# Antibody substitutions against a STAS/SEC14 domain-containing protein

The target, a STAS/SEC14 domain-containing protein from Hymenobacteraceae: MSIIAQNLFYQMQVERERNLIIIEAKGCWNSPEEIPFYLLHLKESLSLVQPGFSVLFDLRQLEEFSHAVRFYRVEAQKLMLSAGICQLVEVHDLSKTMSLLSMAIAEETGIPLNIFDCLQDARAWLSELRQR

The starting antibody Fv: VH: EVQLVQSGAEVKKPGESLKISCKGSGYTFTSNQRGWVRQMPGKGLEWMGIINRHIGLTRYSPSFQGQVTISADKSISTAYLQWSSLKASDTAMYYCARRERNAAIKKDKDYWGQGTLVTVSS VL: QSVLTQPPSVSGAPGQRVTISCTGSSSNIGPSGRVHWYQQLPGTAPKLLIYGNNNRASGVPDRFSGSKSGTSASLAITGLQSEDEADYYCQSFDNSLIIRVFGGGTKLTVL

Here is the predicted structure of the unmutated complex.
């Protein structure tokens, strides 16, 4: 397990043995200036995995997400697709996560998206996917 | 192989309720989304809505919001389309569908049920 | 009243080329829009032909192709065959309505 970044807005880590990137979003993502290195850290994470990798994106601690930073998620998904992502898995808290926005962004990029409401179910699903 | 299997044709009277089903089966069928599409006799395809069957999140086309209920049972990989009070204008073929993207080989696949014909007449 | 506009019908002789247009707006067919095409043979469920503007689905012959320009998309069929007689639908995602939308459909007749 390699921690790529840890700050007030996200933690990003790689589990090389599982070919998995894990991103935890937190705080409020209201402007690009709050997360200026997000795409750079994603590129670093992508350098540590192989094509066929997956991404687990936990949004449950993200309290606000403005339209001003939507671009970062779109560009992140384009980078993931170019690197040969298998599945993007998101974990949402339905009482606060903007789940319809996640669906719209995935429709725009064409990334395969699966949404869960708990981390345990998301990890179990990814484990089964890896077993074929 | 991978299939979406819908419940059988229904003949109903106005005012009756109805719930039709769409069950996914087959190895590697991993998608948690199901869409519903209506096709009235002699007419085109109309997107009705979608559900994420793991979490119950739905989105409806505005013309169907409040007219039908989309639901799911995640334990048996089944999505449902339900009316509380059918109208003659609900007479149509109803399809469930799922697009699955395989990024590893850059191919999308569409899975469609066989359709459920619903006839509502006195 | 379709969000995406298609001609109601087109026709062509065997061996000819036909095109089917799909006109929308910047919220559904635009720089980021992804347009999909479906074929529906009589009495059958729709079948995906083209996804993401110009990618052929598995098993679709290369005489079917898709393109997009501005807020319009086009399905082209070359070497027209009698079995191509079907209804054709475009589909995209509308970012304002947050839904998928179909075109009204185009009946292709092979003369």
């Amino acid at each position: 397990m390699s921690i790529i970044a840890q700050n007030l807005f996200y933690q990003m880590q790689v589990e090389r043995e599982r070919n998995l990137i894990i991103i935890e979003a937190k705080g409020c993502w209201n402007s690009p200036e709050e997360i200026p290195f997000y795409l750079l850290h994603l590129k670093e994470s992508l350098s540590l995995v192989q094509p066929g990798f997956s991404v687990l994106f936990d949004l449950r601690q993200l309290e606000e997400f403005s339209h001003a930073v939507r671009f970062y998620r779109v560009e992140a998904q384009k980078l993931m697709l170019s690197a040969g992502i298998c599945q993007l898995v998101e974990v949402h808290d339905l009482s606060k996560t903007m789940s319809l926005l996640s669906m719209a962004i995935a429709e725009e990029t064409g990334i395969p998206l699966n949404i869960f409401d708990c981390l345990q179910d998301a990890r179990a699903w990814l484990s089964e996917l890896r077993q074929r | 192989e991978v299939q979406l299997v819908q419940s059988g044709a229904e003949v109903k009277k106005p005012g009756e309720s109805l719930k039709i089903s769409c069950k996914g089966s087959g190895y590697t069928f991993t998608s948690n989304q199901r869409g519903w599409v209506r096709q009235m006799p002699g007419k085109g395809l109309e997107w009705m809505g979608i559900i994420n069957r793991h979490i119950g999140l739905t989105r409806y086309s505005p013309s169907f919001q409040g007219q039908v209920t989309i639901s799911a049972d995640k334990s048996i990989s089944t999505a449902y389309l339900q009316w509380s009070s059918l109208k003659a204008s609900d007479t149509a073929m109803y399809y469930c569908a799922r697009r699955e993207r395989n990024a590893a080989i850059k191919k999308d696949k569409d899975y469609w049920g066989q359709g459920t014909l619903v006839t509502v007449s006195s | 009243q379709s969000v995406l506009t298609q001609p109601p019908s087109v026709s062509g002789a065997p061996g000819q080329r036909v095109t089917i247009s799909c006109t929308g707006s910047s919220s559904n067919i635009g720089p980021s829009g992804r347009v999909h095409w479906y074929q529906q043979l009589p009495g059958t469920a729709p079948k995906l032909l083209i996804y993401g503007n110009n990618n052929r689905a598995s098993g679709v012959p290369d005489r079917f192709s898709g393109s997009k320009s501005g807020t319009s998309a086009s399905l082209a069929i070359t070497g027209l065959q009698s079995e191509d007689e079907a209804d054709y639908y475009c589909q995209s995602f509308d970012n304002s309505l947050i839904i998928r939308v179909f075109g009204g459909g185009t009946k292709l007749t092979v003369l």

The site centres on target residues G110 to D117, a strand and its flanking loops, and on the neighbouring helical stretch from S99 to T109. VH covers the strand and reaches the start of that helical stretch, while VL meets its far end. Numbering runs sequentially along each chain. Structures and binding changes alike come from computer prediction, not laboratory measurement.

## Step 1: VH T30E

What happens when glutamate replaces this CDR-H1 threonine?

Prediction: The effect is neutral, so the starting design stays. VH T30 only grazes target N114, W125 and L129, and E30 likewise grazes N114 and W125, while VH F29 now rests against target L129. Position 30 seems too peripheral for the added charge to matter.

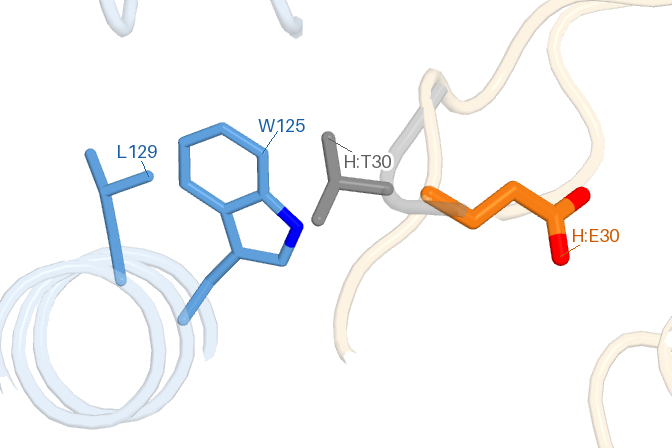
VH T30E near target W125 and L129, with the old side chain gray, the new one orange and target residues blue. Only one of the repeated predictions is pictured each time, with dashes for its possible hydrogen bonds; the text goes by what most predictions agree on, which may be fewer bonds.

## Step 2: VH N52Y and VL R100S

How does a tyrosine in CDR-H2 fare alongside a serine in CDR-L3?

Prediction: Modelled binding is about the same, and neither substitution is kept. VH N52 hydrogen-bonds to the backbone of target I115, whereas Y52 lies against target M103 and I115. VL S100 gives up the arginine's salt bridge to target E107. New hydrophobic contact may offset the lost polar bonds, but the two effects cannot be separated.

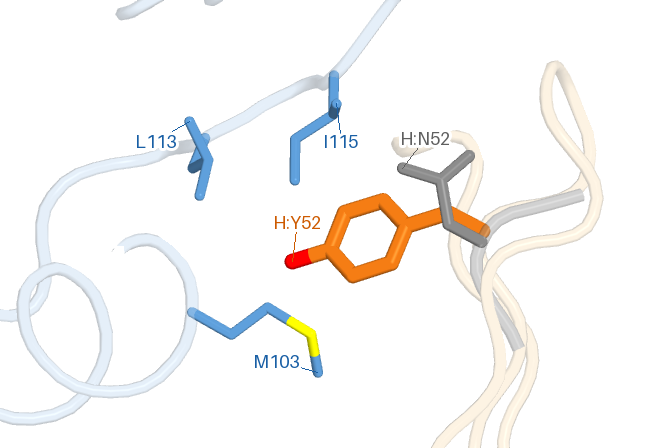
VH N52Y with target M103, L113 and I115.

## Step 3: VL F93K

What follows from exchanging an aromatic ring in CDR-L3 for lysine?

Prediction: The effect is strongly negative, and VL F93 stays. Its ring sits against A104 and E107 on the target helix. The variant yields no reliable pose, so its contacts are unknown. Although lysine could in principle pair with target E107, a flat, nonpolar side chain probably suits this surface better.

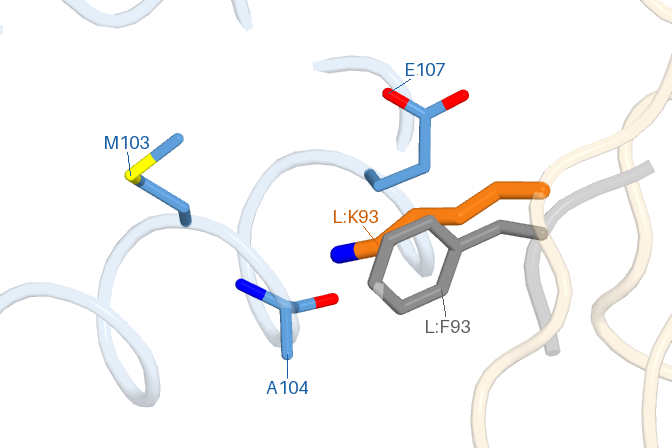
VL F93K with target M103, A104 and E107.

## Step 4: VH N52D

How does aspartate compare with asparagine in CDR-H2?

Prediction: It has a negative effect on computed binding and is dropped. The hydrogen bond from VH N52 to the target I115 backbone gives way to a glancing contact. Aspartate has a similar shape, but it cannot donate a side-chain hydrogen bond, and its charge may be costly beside a hydrophobic patch.

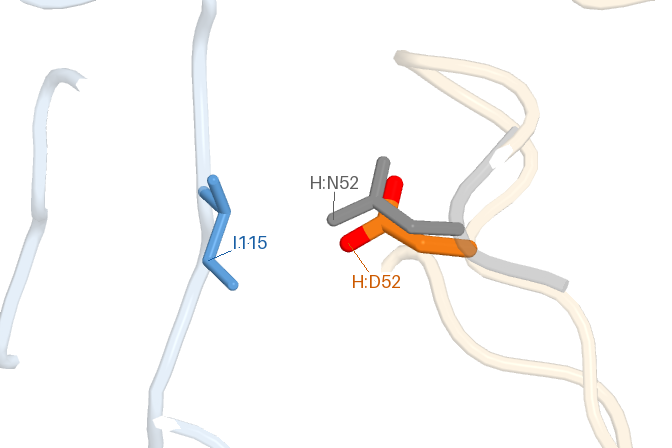
VH N52D with target I115.

## Step 5: VH I55P

What does proline do in place of this CDR-H2 isoleucine?

Prediction: The effect is negative, so isoleucine remains. VH I55 nestles among target L94, I115, F116 and D117, while P55 makes no lasting contact. VH L57 now reaches target I115, apparently too little to make up for the vacated space.

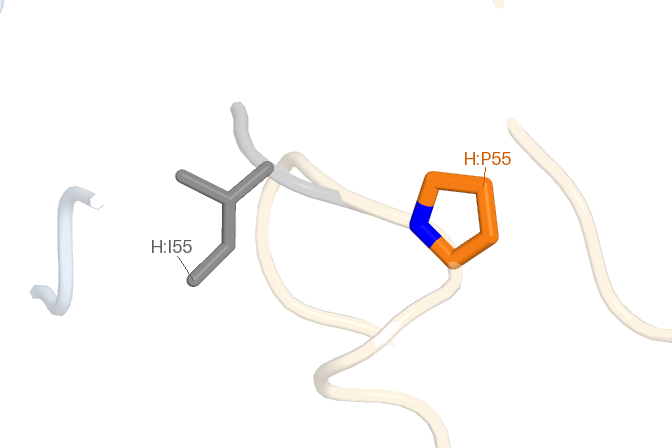
VH I55P, with the previous binder superimposed on the new pose.

## Step 6: VH I55Y

What if the same position carries tyrosine?

Prediction: A large negative effect sets this variant aside. No dependable pose shows what replaces the contacts of VH I55. The ring may be too bulky for the space between target L94 and the end of the strand.

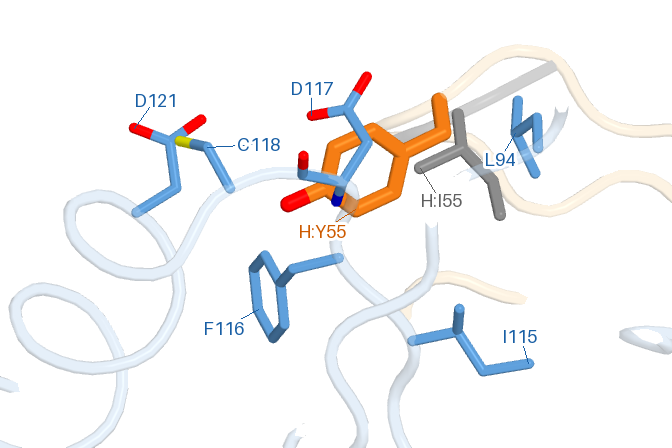
VH I55Y superimposed on the earlier design's pose, with target L94, I115, F116, D117, C118 and D121.

## Step 7: VH I55R

How does arginine fare there?

Prediction: The expected effect is strongly negative, and VH I55 is retained. Target D117 might seem a natural salt-bridge partner, but the antibody cannot be placed with confidence. The isoleucine's other target neighbours, L94, I115 and F116, are hydrophobic and probably make a poor setting for a long, charged side chain.

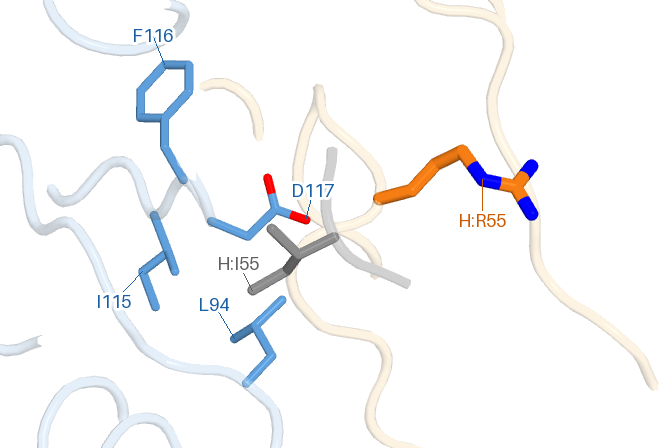
VH I55R with target L94, I115, F116 and D117.

## Step 8: VH L57V

What comes of shortening this CDR-H2 leucine to valine?

Prediction: The effect is negative, and leucine stays. VH L57 leans on S99 in the target helix, which V57 only brushes. Both side chains are nonpolar, so lost reach is the likely cause.

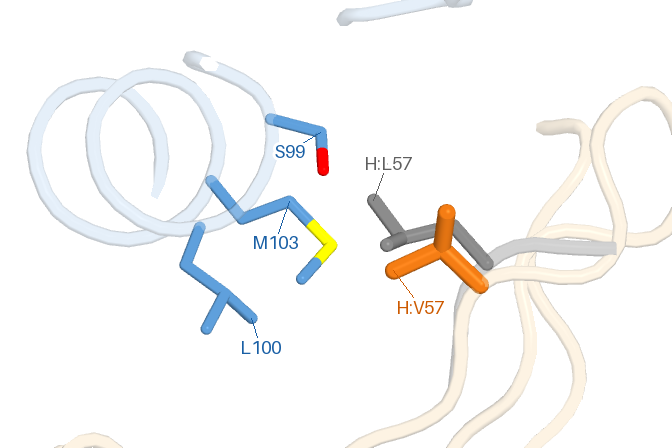
VH L57V with target S99, L100 and M103.

## Step 9: VH A103S and VH K106G

What do serine and glycine do together in CDR-H3?

Prediction: The net effect is neutral, and neither is carried forward. VH A103 contacts target I85 and P112, whereas S103 contacts target C86. VH position 106 has no stable target partner before or after. Elsewhere, VH L57 loses its packing against target S99, so that contact alone may not explain step 8.

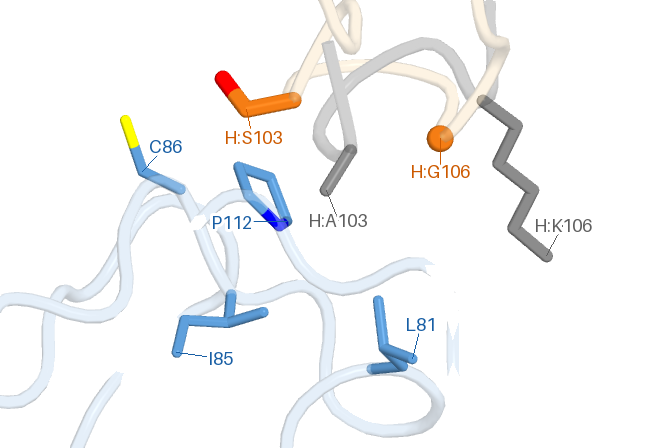
VH A103S and K106G with target L81, I85, C86 and P112.

## Step 10: VH I55L

How does leucine compare with its isomer in CDR-H2?

Prediction: The effect on modelled binding is strongly negative, so isoleucine stays. The variant has no trustworthy pose to compare with the fit of VH I55 against target L94 and I115 to D117. Leucine keeps the size and hydrophobicity but branches one carbon farther out, suggesting that exact shape matters. The contacts do not explain why proline costs less.

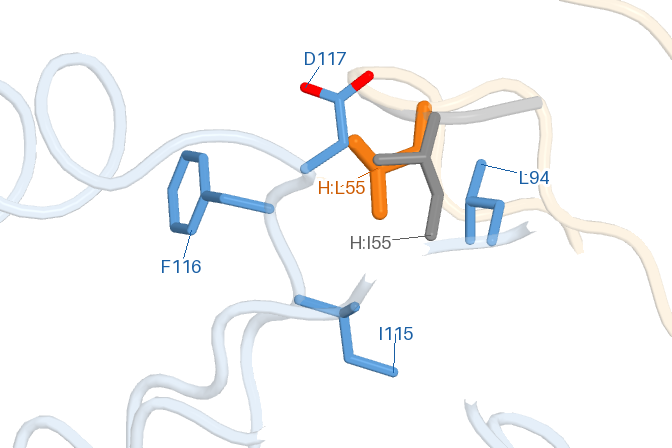
VH I55L with target L94, I115, F116 and D117.

## Step 11: VH H54M

What happens when this CDR-H2 histidine becomes methionine?

Prediction: The effect is positive, and VH H54M joins the best design so far. Both side chains lie against target F116, so no new partner explains the gain. Flexible, nonpolar methionine may mould to the aromatic ring better than polar histidine does.

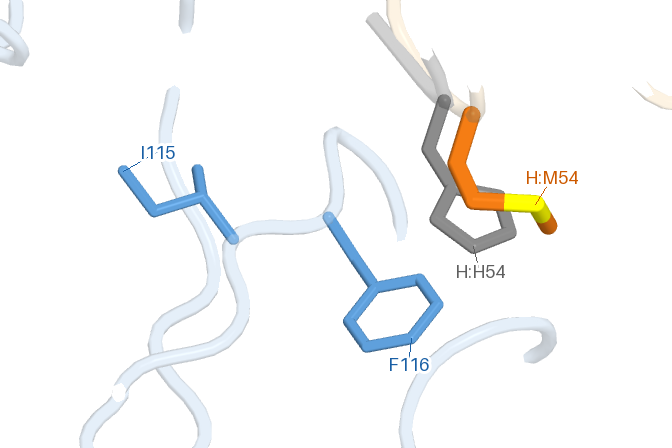
VH H54M with target I115 and F116.

## Step 12: VH Q33W

What does tryptophan do in place of this CDR-H1 glutamine?

Prediction: Its effect is positive, and it is carried forward with VH H54M. VH Q33 merely skims target M103. W33 presses against target M103 and I115 and hydrogen-bonds to the backbone of target L113. The indole seems well matched here, with a broad face to span helix and strand and an NH for a backbone carbonyl.

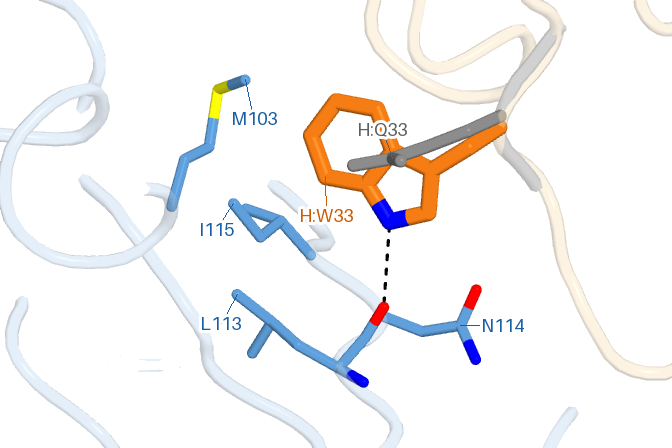
VH Q33W with target M103, L113, N114 and I115.

## Step 13: VH A104L

What comes of enlarging this CDR-H3 alanine to leucine?

Prediction: Computed binding is essentially unchanged, and alanine stays. VH A104 lightly touches target G52, G84 and I85, while L104 settles against target P51. VL I98 gains contact with target L100, but VH A103 loses target P112. These shifts may cancel out.

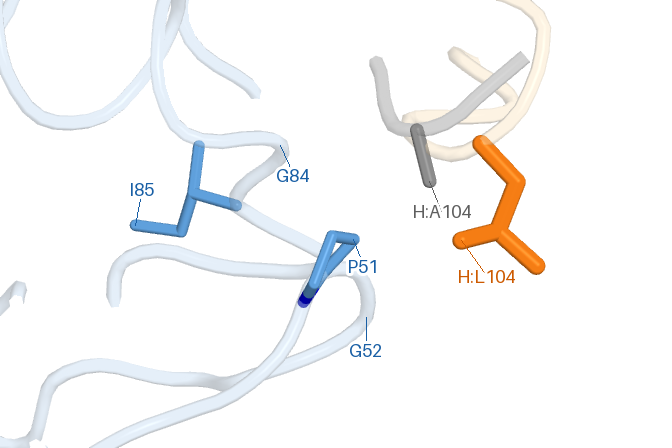
VH A104L with target P51, G52, G84 and I85.

## Step 14: VH D108E

What if this acidic CDR-H3 side chain grows by one carbon?

Prediction: The effect is neutral, leaving the best design so far as it is. VH D108 makes no persistent target contact, and E108 only just reaches target G110. VH A103 again loses target P112. The extra length appears to offer little.

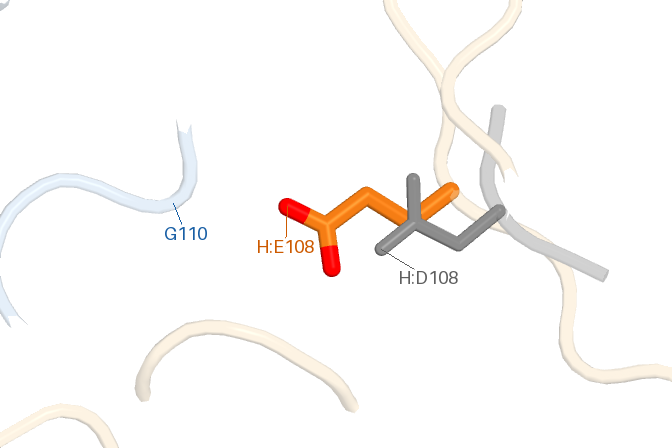
VH D108E with target G110.

## Step 15: VH R34I and VH A104L

How does isoleucine in CDR-H1 combine with leucine in CDR-H3?

Prediction: Together they have a positive effect, and both are kept. VH position 34 has no stable target contact as either residue. VH L104 trades alanine's light touches for packing against target P51 and G84. VH N32 gains packing with target N114 and VL I98 with target L100, while VH A103 loses target I85.

Because VH A104L alone is neutral, VH R34I appears to contribute, either by itself or in concert with the leucine. It may act indirectly, by changing how the antibody's loops are supported.

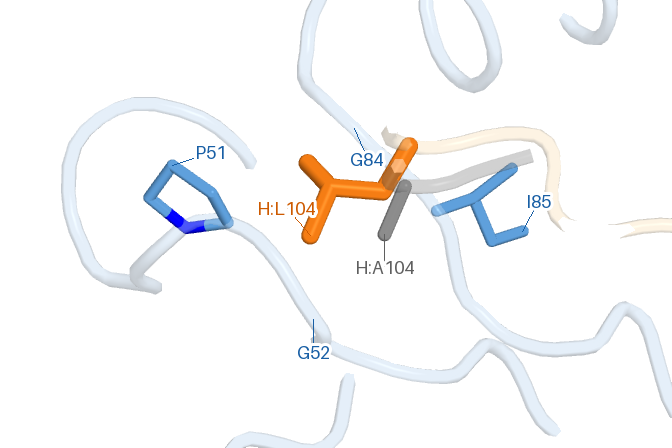
VH A104L with target P51, G52, G84 and I85.

## Step 16: VH N52P and VH I55T

What do proline and threonine do together in CDR-H2?

Prediction: The effect is large and negative, and both are discarded. No reliable pose emerges. Proline cannot reproduce the hydrogen bond from VH N52 to target I115, and threonine branches like VH I55 but offers less nonpolar surface to target L94, I115 and F116. Either substitution, or both, could be responsible.

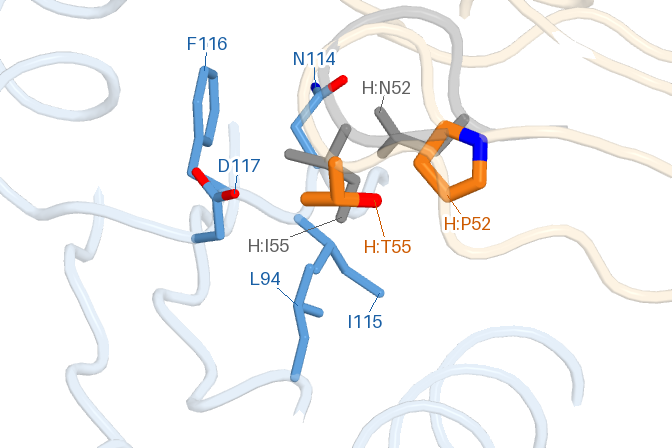
VH N52P and I55T with target L94, N114, I115, F116 and D117.

## The resulting design

The best design overall comes from step 15 and carries VH Q33W, R34I, H54M and A104L. Relative to the start, their combined predicted effect is strongly positive.

Its sequence: VH: EVQLVQSGAEVKKPGESLKISCKGSGYTFTSNWIGWVRQMPGKGLEWMGIINRMIGLTRYSPSFQGQVTISADKSISTAYLQWSSLKASDTAMYYCARRERNALIKKDKDYWGQGTLVTVSS VL: QSVLTQPPSVSGAPGQRVTISCTGSSSNIGPSGRVHWYQQLPGTAPKLLIYGNNNRASGVPDRFSGSKSGTSASLAITGLQSEDEADYYCQSFDNSLIIRVFGGGTKLTVL

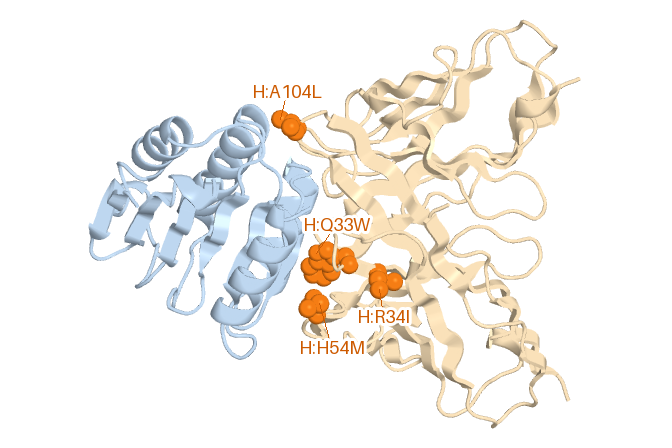
The whole final complex, with the target pale blue, the antibody pale orange and side chains that differ from the start as orange spheres.

## What this target wants from a binder

The predictions favor hydrogen bonds along the target strand, surrounded by closely fitting nonpolar side chains. VH T30 and N32 bond to target N114, while VH W33 and N52 bond to the backbones of target L113 and I115, respectively. Tryptophan at VH 33 also covers target M103 and I115. In CDR-H2, the preferred residues are methionine at 54 against target F116, isoleucine specifically at 55, and leucine over valine at 57.

On the target helix, aromatic VL F93 covers A104 and E107. VL R100 forms a salt bridge with target E107, although its loss is tolerated alongside VH N52Y. In CDR-H3, VH R101 bonds to the target G110 backbone, and VH L104 reaches target P51 and G84, with a predicted gain only in company with VH I34.

The predictions argue against lysine at VL 93, aspartate at VH 52 and every tested replacement of VH I55, even leucine. Glutamate at the margins, at VH 30 or 108, brings no expected benefit.